The target is the ribosomal subunit interface protein from Actinomycetes, and the binder is a nanobody, a single antibody domain that grips mainly through three loops, CDR1, CDR2 and CDR3. The site poses a mixed chemical problem. Much of it is a helix rich in acidic side chains, with small greasy or bare patches between the charges, and beside it lies the start of the target chain, where a strand offers backbone groups as well as side chains. A binder has to satisfy the charge, fill the patches and avoid burying polar groups without partners.

All the structures and binding effects described here come from calculation, and none has been tested at the bench.

Target sequence: MDIHIRTDNNVDITAQLRERIEGDVVNTLDRFSDHLTRLDVSFRNESAGRETADDIRCMVEARPAGQEPVTVTASTGRIATAFSEALNKLDTLLTHKFGRLDDKDSRETIRGR

Starting nanobody sequence: QVQLVESGGGLVQAGGSLRLSCTASGRTSSIYLMAWFRQAPGKERDRVSAIFMRLGNTWYHDSVKGRFTISRDNAKNTVYLQMNSLKPEDTAVYYCAAAERLRSFGEKGFDYWGQGTQVTVSS

Folding the sequences together gives this model.
Amino acid sequence: MDIHIRTDNNVDITAQLRERIEGDVVNTLDRFSDHLTRLDVSFRNESAGRETADDIRCMVEARPAGQEPVTVTASTGRIATAFSEALNKLDTLLTHKFGRLDDKDSRETIRGR
Amino acid sequence: QVQLVESGGGLVQAGGSLRLSCTASGRTSSIYLMAWFRQAPGKERDRVSAIFMRLGNTWYHDSVKGRFTISRDNAKNTVYLQMNSLKPEDTAVYYCAAAERLRSFGEKGFDYWGQGTQVTVSS
């Protein structure tokens, strides 16, 4: 699974925040990594020139092998929170999508894990 | 370009401790993260712990949280895995791995590998 992180509209990610984001992606999605070919994480400042709550939007798109992409979004006032909410939504969706595969442990031998 | 050498494995009683070391040589400035993996007989290779080399952020598999500690010594290009309260289920070959960037979570995402060191925990 390839991981891509992008920013837009003057959203700056510090080295520490980037490491935290990458660590959380690993921590949450590791169990799905053999089923996904690509993960795209993007941030956008939706309030360009405005002062509003929830002005950071995080979008996470996961690409399952041979299937339609799954996309989730969350908007909050902070980059880290927007990311955490989007990641949790994706975890829930992927658990439902791939949980039936874990229930069918007889589908593959040892290499199929 | 990068060579990894593990040491510190061996036989230990349940409840005991071991410290694994992994020393990197070659173009070590290109390493972004390092990890320990383990593979027990008949099992798949699992990531045990990881450390980001720039800021030192760490990750642990749930099965080892609170018992294992990953650390680094950048001056020696060495990463350590302190394994405490060892259980028979921790018996495996432990592999050190290094990556130049985060691109994948599994073993496919790591560019360099050590030869492995056996850890055996007797009950």

Residues are numbered sequentially along each chain, not by an antibody scheme. In the starting model, the binder's CDR2 lies along the target helix: Phe52 against Glu19 and Gly23, Leu55 against Ala15, Gln16 and Glu19, Asn57 hydrogen-bonded to Glu19, and Trp59 to Asn27. From CDR1, Tyr32 meets Glu22. Framework residue Arg47 forms a salt bridge with Asp30. In CDR3, Leu102 covers Ile3, Glu22 and Val26, while Phe105 sits on Val26 and Asp30. This design is the first current lead.

## Candidate 1: Phe52Tyr

The change is in the binder's CDR2, where Phe52 lies against the target's Glu19 and Gly23. Tyrosine keeps the aromatic ring and adds a hydroxyl group.

The candidate is a poorer predicted binder, so the starting design remains the current lead. The model does not settle on a trustworthy placement for Tyr52, so no new contacts can be described. A likely reason is that the added polar group is poorly accommodated where the plain ring packs.

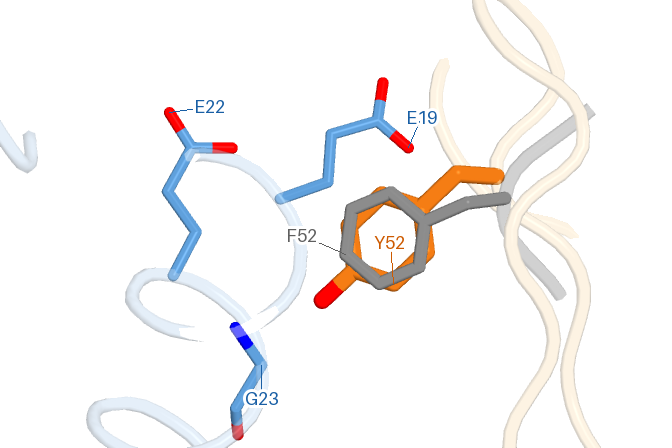
Close-up of Phe52Tyr, with the old side chain in gray, the new one in orange and the target's Glu19, Glu22 and Gly23 in blue. Throughout, dashed lines are the polar contacts of just the one model drawn; some don't hold up in repeat predictions, and the text doesn't count them.

## Candidate 2: Tyr32Phe

This change in CDR1 is the reverse kind: it removes a hydroxyl and keeps the ring. In the current lead, the binder's Tyr32 both hydrogen-bonds to and packs against the target's Glu22.

Predicted binding is reduced, and the change is not carried forward. The pose around Phe32 is too uncertain to read contacts from. Phenylalanine cannot make the hydrogen bond that tyrosine offers to the acidic Glu22, and that loss probably accounts for at least part of the result.

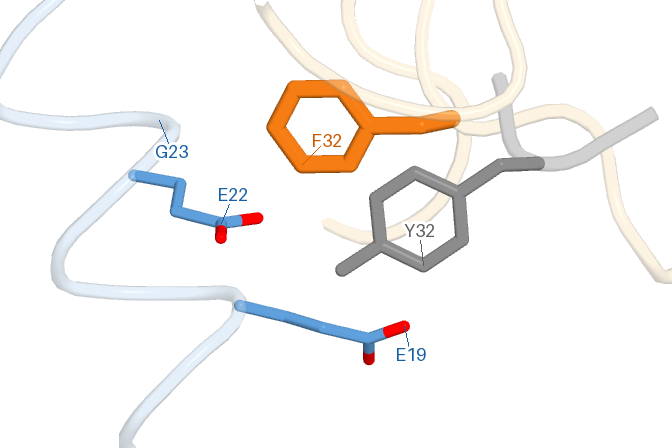
Close-up of Tyr32Phe, with the target's Glu19, Glu22 and Gly23.

## Candidate 3: Gly56Leu

Gly56 is in the binder's CDR2 and has only a marginal contact with the target's Glu19. Leucine puts a greasy, branched side chain where there was none.

This candidate is predicted to bind more weakly than the current lead, which stays in place. No reliable new contact emerges for Leu56. The added bulk may disturb a loop that already lies close to the helix, though the contacts cannot confirm it.

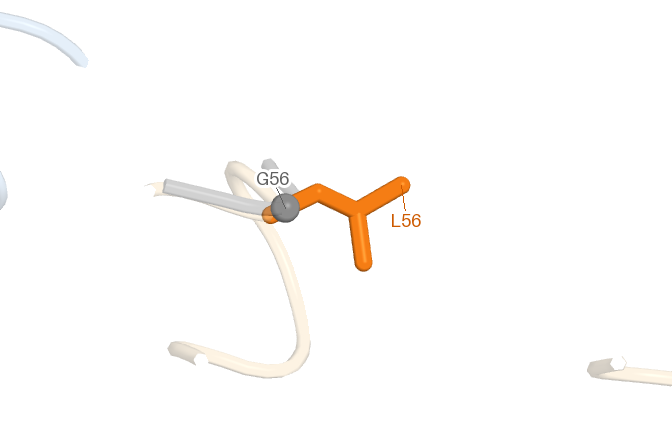
Close-up of Gly56Leu, with the variant laid onto the earlier design's pose; no target residue is close enough to be drawn.

## Candidate 4: Leu102Gly

Leu102, in the binder's CDR3, reaches across two parts of the target, touching Ile3 on the strand and Glu22 and Val26 on the helix. Glycine removes the whole side chain.

Predicted affinity decreases, and Leu102 is retained. The computed placement of the glycine variant is not dependable enough to list its contacts. The simplest inference is that the greasy packing on Ile3 and Val26 is lost with nothing to replace it.

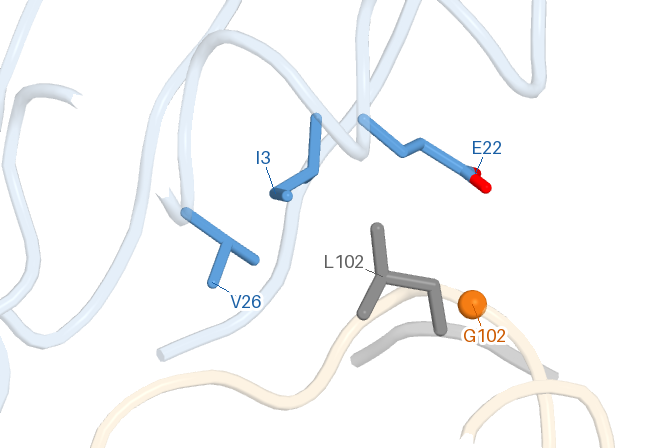
Close-up of Leu102Gly, with the target's Ile3, Glu22 and Val26.

## Candidate 5: Phe105Asn

Phe105 sits further along CDR3, against the target's Val26 and Asp30. Asparagine exchanges its large aromatic ring for a small polar side chain.

The change is predicted to diminish binding, leaving the current lead as it was. Asn105 has no firmly modelled position. It gives up the ring's packing, and the model shows no dependable contact in return, which may be why it falls behind.

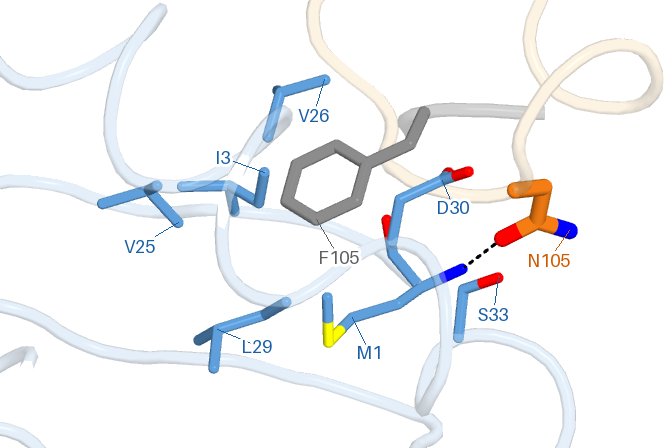
Close-up of Phe105Asn, with the target residues Met1, Ile3, Val25, Val26, Leu29, Asp30 and Ser33.

## Candidate 6: Phe105Tyr

The same binder position now keeps its ring and gains a hydroxyl. The residue being replaced is still Phe105, packed on the target's Val26 and Asp30.

Against the current lead, this is a poorer predicted binder, and it is set aside. Once more the pose is unsettled at the changed residue. Perhaps the larger, more polar ring finds no suitable partner here, but the contacts do not show this directly.

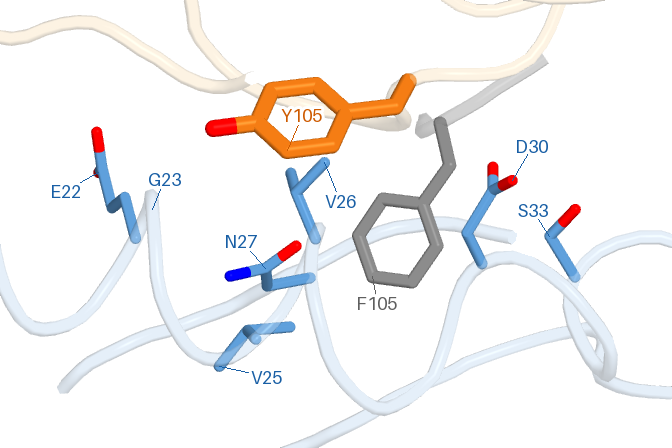
Close-up of Phe105Tyr, with the variant laid onto the earlier design's pose and the target's Glu22, Gly23, Val25, Val26, Asn27, Asp30 and Ser33.

## Candidate 7: Phe105Thr

A third change at this CDR3 position replaces Phe105, and its packing on the target's Val26 and Asp30, with threonine, a small side chain carrying both a hydroxyl and a methyl group.

Predicted binding is improved, and Phe105Thr becomes part of the current lead. Thr105 pairs backbone to backbone with the target's Met1, its side chain also hydrogen-bonds to the Met1 backbone, and it packs on Ile3. Nearby, Arg103 gains a backbone pairing with Ile3, and the Ser104 side chain a hydrogen bond to the Met1 backbone. In CDR2, the backbone of Thr58 hydrogen-bonds to Asn27. These new polar contacts plausibly outweigh the lost aromatic packing. Small size and polarity alone are not enough, since asparagine does not share the gain.

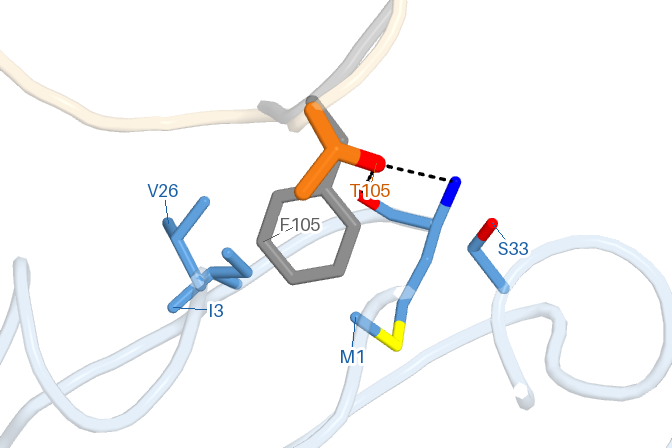
Close-up of Phe105Thr, with the old binder laid onto the new pose and the target's Met1, Ile3, Val26 and Ser33.

## Candidate 8: Gly56Tyr

With Thr105 in place, the binder's Gly56 is changed again, this time to a large aromatic residue. The glycine still has only a slight contact with the target's Glu19.

Predicted affinity decreases sharply, and the glycine stays. Tyr56 cannot be placed with confidence. Leucine also fails here, in the earlier lead, so bulk at this point in CDR2 is a reasonable suspect whether the side chain is aliphatic or aromatic.

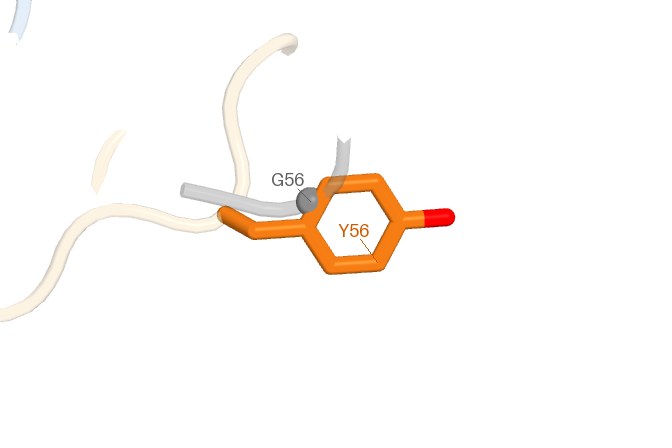
Close-up of Gly56Tyr; no target residue is close enough to be drawn.

## Candidate 9: Phe52Leu

This change returns to Phe52 in CDR2, which in the current lead packs on the target's Glu19, Glu22 and Gly23. Leucine remains greasy but is smaller and has no ring.

The candidate is predicted to bind far more weakly, so Phe52 is kept. The model gives no firm interface for Leu52. Losing the broad aromatic surface is the likely cost. Taken with the earlier tyrosine result, this suggests that the position favors a ring without an added hydroxyl.

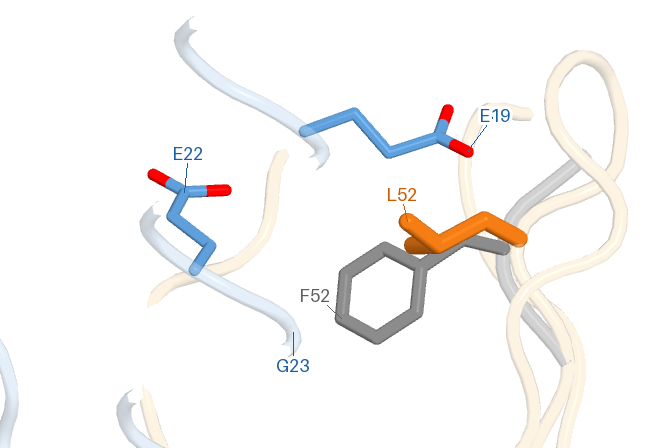
Close-up of Phe52Leu, with the variant laid onto the earlier design's pose and the target's Glu19, Glu22 and Gly23.

## Candidate 10: Thr58Gly

Thr58 is near the end of the binder's CDR2, and its contact with the target is a hydrogen bond from its backbone to Asn27. Glycine removes the side chain but keeps a backbone.

This is a better predicted binder, and Thr58Gly joins Phe105Thr in the current lead. The listed contacts do not explain the gain. Gly58 keeps only a faint touch on Asn27, while Leu55 loses its packing on Gln16 and Leu102 its packing on Val26. Glycine's greater flexibility may let the loop settle differently, but that remains a guess.

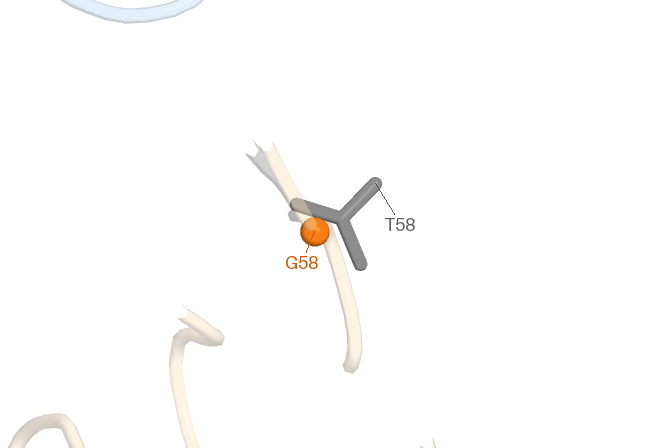
Close-up of Thr58Gly, with the old binder laid onto the new pose; no target residue is close enough to be drawn.

## Candidate 11: Asn57Arg

Next to Gly58, the binder's Asn57 is replaced by a long, positively charged residue. Asn57 hydrogen-bonds to the target's Glu19 in the starting design, but in the current lead it has no lasting contact with the target.

The change is predicted to boost binding, and the current lead now carries Phe105Thr, Thr58Gly and Asn57Arg. Arg57 forms a salt bridge with Asp24 and packs on Asp24 and Gly23. Opposite charges offer a straightforward reason: arginine can engage an acidic residue where asparagine was making no steady contact.

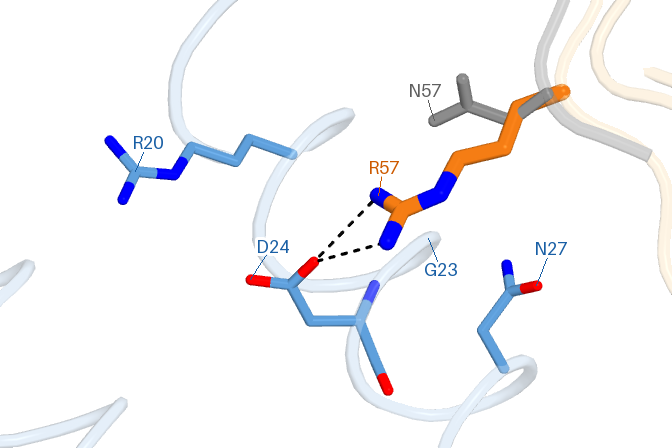
Close-up of Asn57Arg, with the target's Arg20, Gly23, Asp24 and Asn27.

## Candidate 12: Arg103Ile

In CDR3, the binder's Arg103 pairs backbone to backbone with the target's Ile3. Isoleucine replaces a charged side chain with a greasy one.

Predicted binding is essentially unchanged, so the current lead keeps Arg103. Ile103 preserves the backbone pairing with Ile3, although Leu55 loses its backbone hydrogen bond to Glu19 elsewhere. The arginine side chain has no listed contact of its own, which fits the small effect of replacing it.

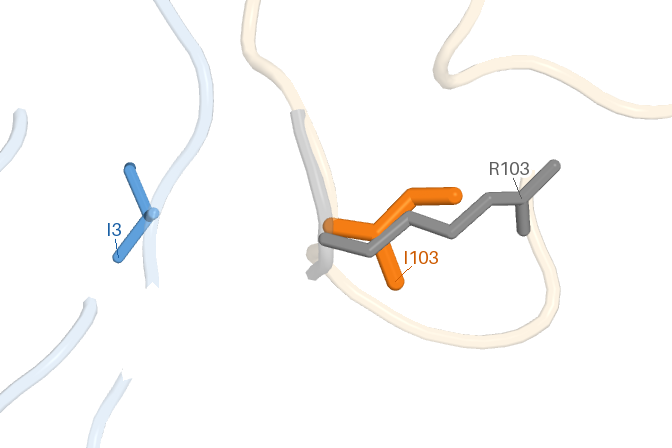
Close-up of Arg103Ile, with the target's Ile3.

## Candidate 13: Ser104Leu

Ser104, the next residue in CDR3, is small and polar. Its side chain hydrogen-bonds to the backbone of the target's Met1, and the residue also hydrogen-bonds to and packs on Asp2. Leucine is larger and cannot hydrogen-bond through its side chain.

Predicted affinity drops steeply, and Ser104 is retained. No dependable arrangement is found for Leu104. The loss of hydrogen bonding beside an acidic residue is the likeliest explanation.

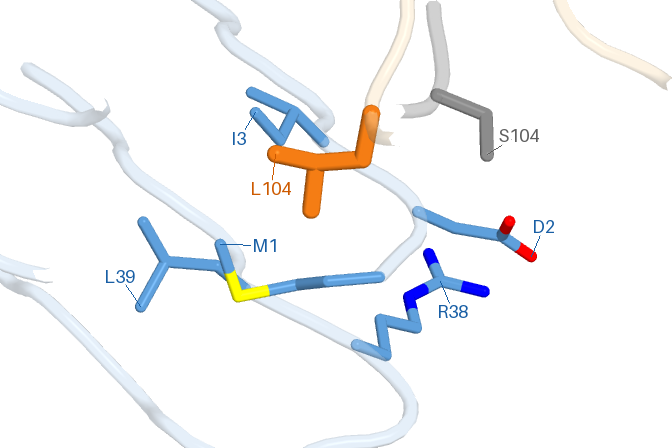
Close-up of Ser104Leu, with the variant laid onto the earlier design's pose and the target's Met1, Asp2, Ile3, Arg38 and Leu39.

## Candidate 14: Leu102Ile

Leu102 in CDR3 now packs on the target's Ile3 and Glu22. Isoleucine has the same atoms and similar greasiness, but it branches closer to the backbone.

The candidate is a much poorer predicted binder, and leucine stays. The model cannot say with confidence where Ile102 sits. Because size and polarity hardly differ, side-chain shape is the probable issue, so greasiness alone does not seem to satisfy this position.

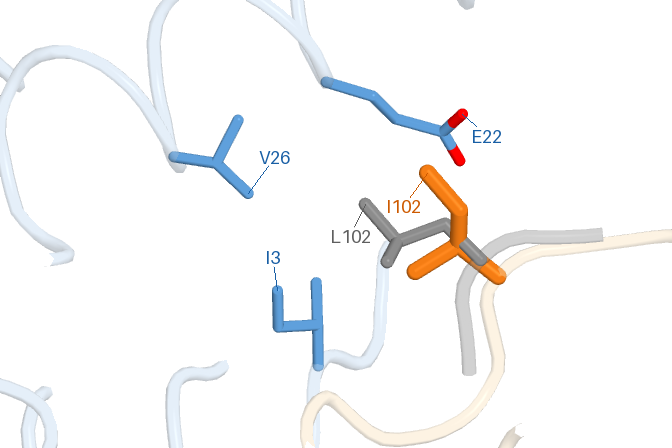
Close-up of Leu102Ile, with the variant laid onto the earlier design's pose and the target's Ile3, Glu22 and Val26.

## Candidate 15: Ser104Met

Here the binder's Ser104, with its hydrogen bonds to the Met1 backbone and to Asp2 and its packing on Asp2, gives way to methionine, which is long, flexible and greasy.

Predicted binding is strongly reduced, and the current lead does not change. The contacts of Met104 cannot be resolved reliably. Methionine, like leucine, brings bulk and gives up serine's hydroxyl, so the same inference covers both.

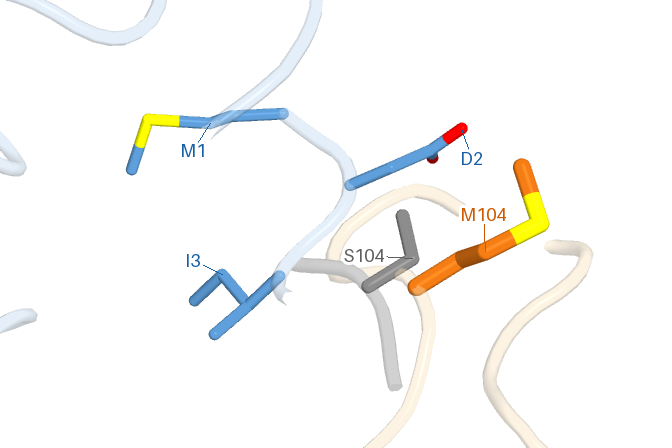
Close-up of Ser104Met, with the variant laid onto the earlier design's pose and the target's Met1, Asp2 and Ile3.

## Candidate 16: Leu55Trp

In CDR2, the binder's Leu55 packs on the target's Glu19 and hydrogen-bonds to it through its backbone. Tryptophan is much larger and aromatic.

It is predicted to bind far more weakly, and Leu55 is kept. Trp55 packs on Gly23 instead, and both contacts with Glu19 disappear. The bulky ring system probably cannot fit where leucine sits, so the loop gives up its hold on Glu19.

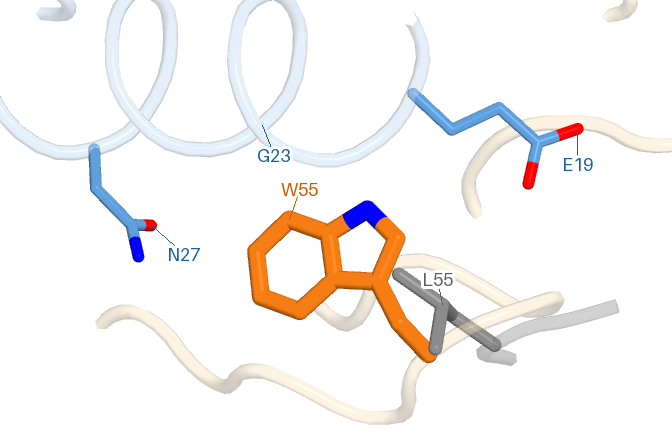
Close-up of Leu55Trp, with the target's Glu19, Gly23 and Asn27.

## The final design

The overall best is the starting nanobody with Phe105Thr, Thr58Gly and Asn57Arg. It is a far better predicted binder than the starting design.

Final nanobody sequence: QVQLVESGGGLVQAGGSLRLSCTASGRTSSIYLMAWFRQAPGKERDRVSAIFMRLGRGWYHDSVKGRFTISRDNAKNTVYLQMNSLKPEDTAVYYCAAAERLRSTGEKGFDYWGQGTQVTVSS

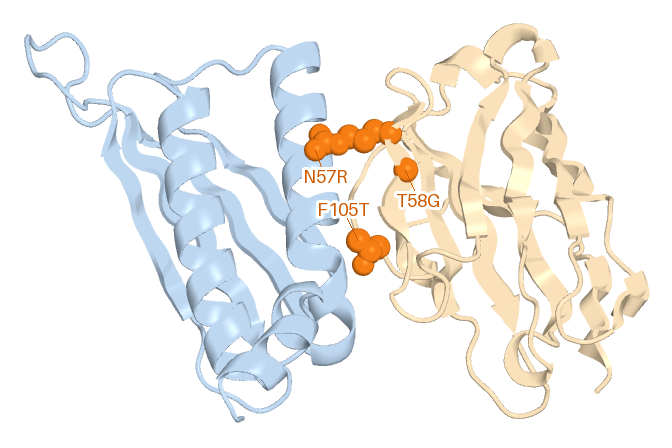
The whole final complex, with the target in pale blue, the binder in pale orange and the side chains that differ from the start shown as orange spheres.

## What this target wants from a binder

Against the acidic helix, the predictions favor a plain aromatic ring at binder position 52, a tyrosine able to hydrogen-bond to Glu22 at position 32, and leucine at position 55. Position 57 favors arginine, which reaches Asp24. Arg47, Arg54 and Lys108 also form salt bridges in the final model, with Asp30, Glu19 and Asp2, but no change tests them. Glycine is favored at 56, where both larger residues tried do worse, and at 58, where the reason for the gain remains unclear.

Along the start of the target chain, the predictions favor leucine specifically at 102, a small hydroxyl-bearing serine at 104 and threonine at 105. Position 103 appears tolerant, probably because its backbone makes the contact. What to avoid is bulk at 56, greasy replacements at 104, and the assumption that a similar residue will do: isoleucine does not stand in for leucine at 102, nor asparagine for threonine at 105.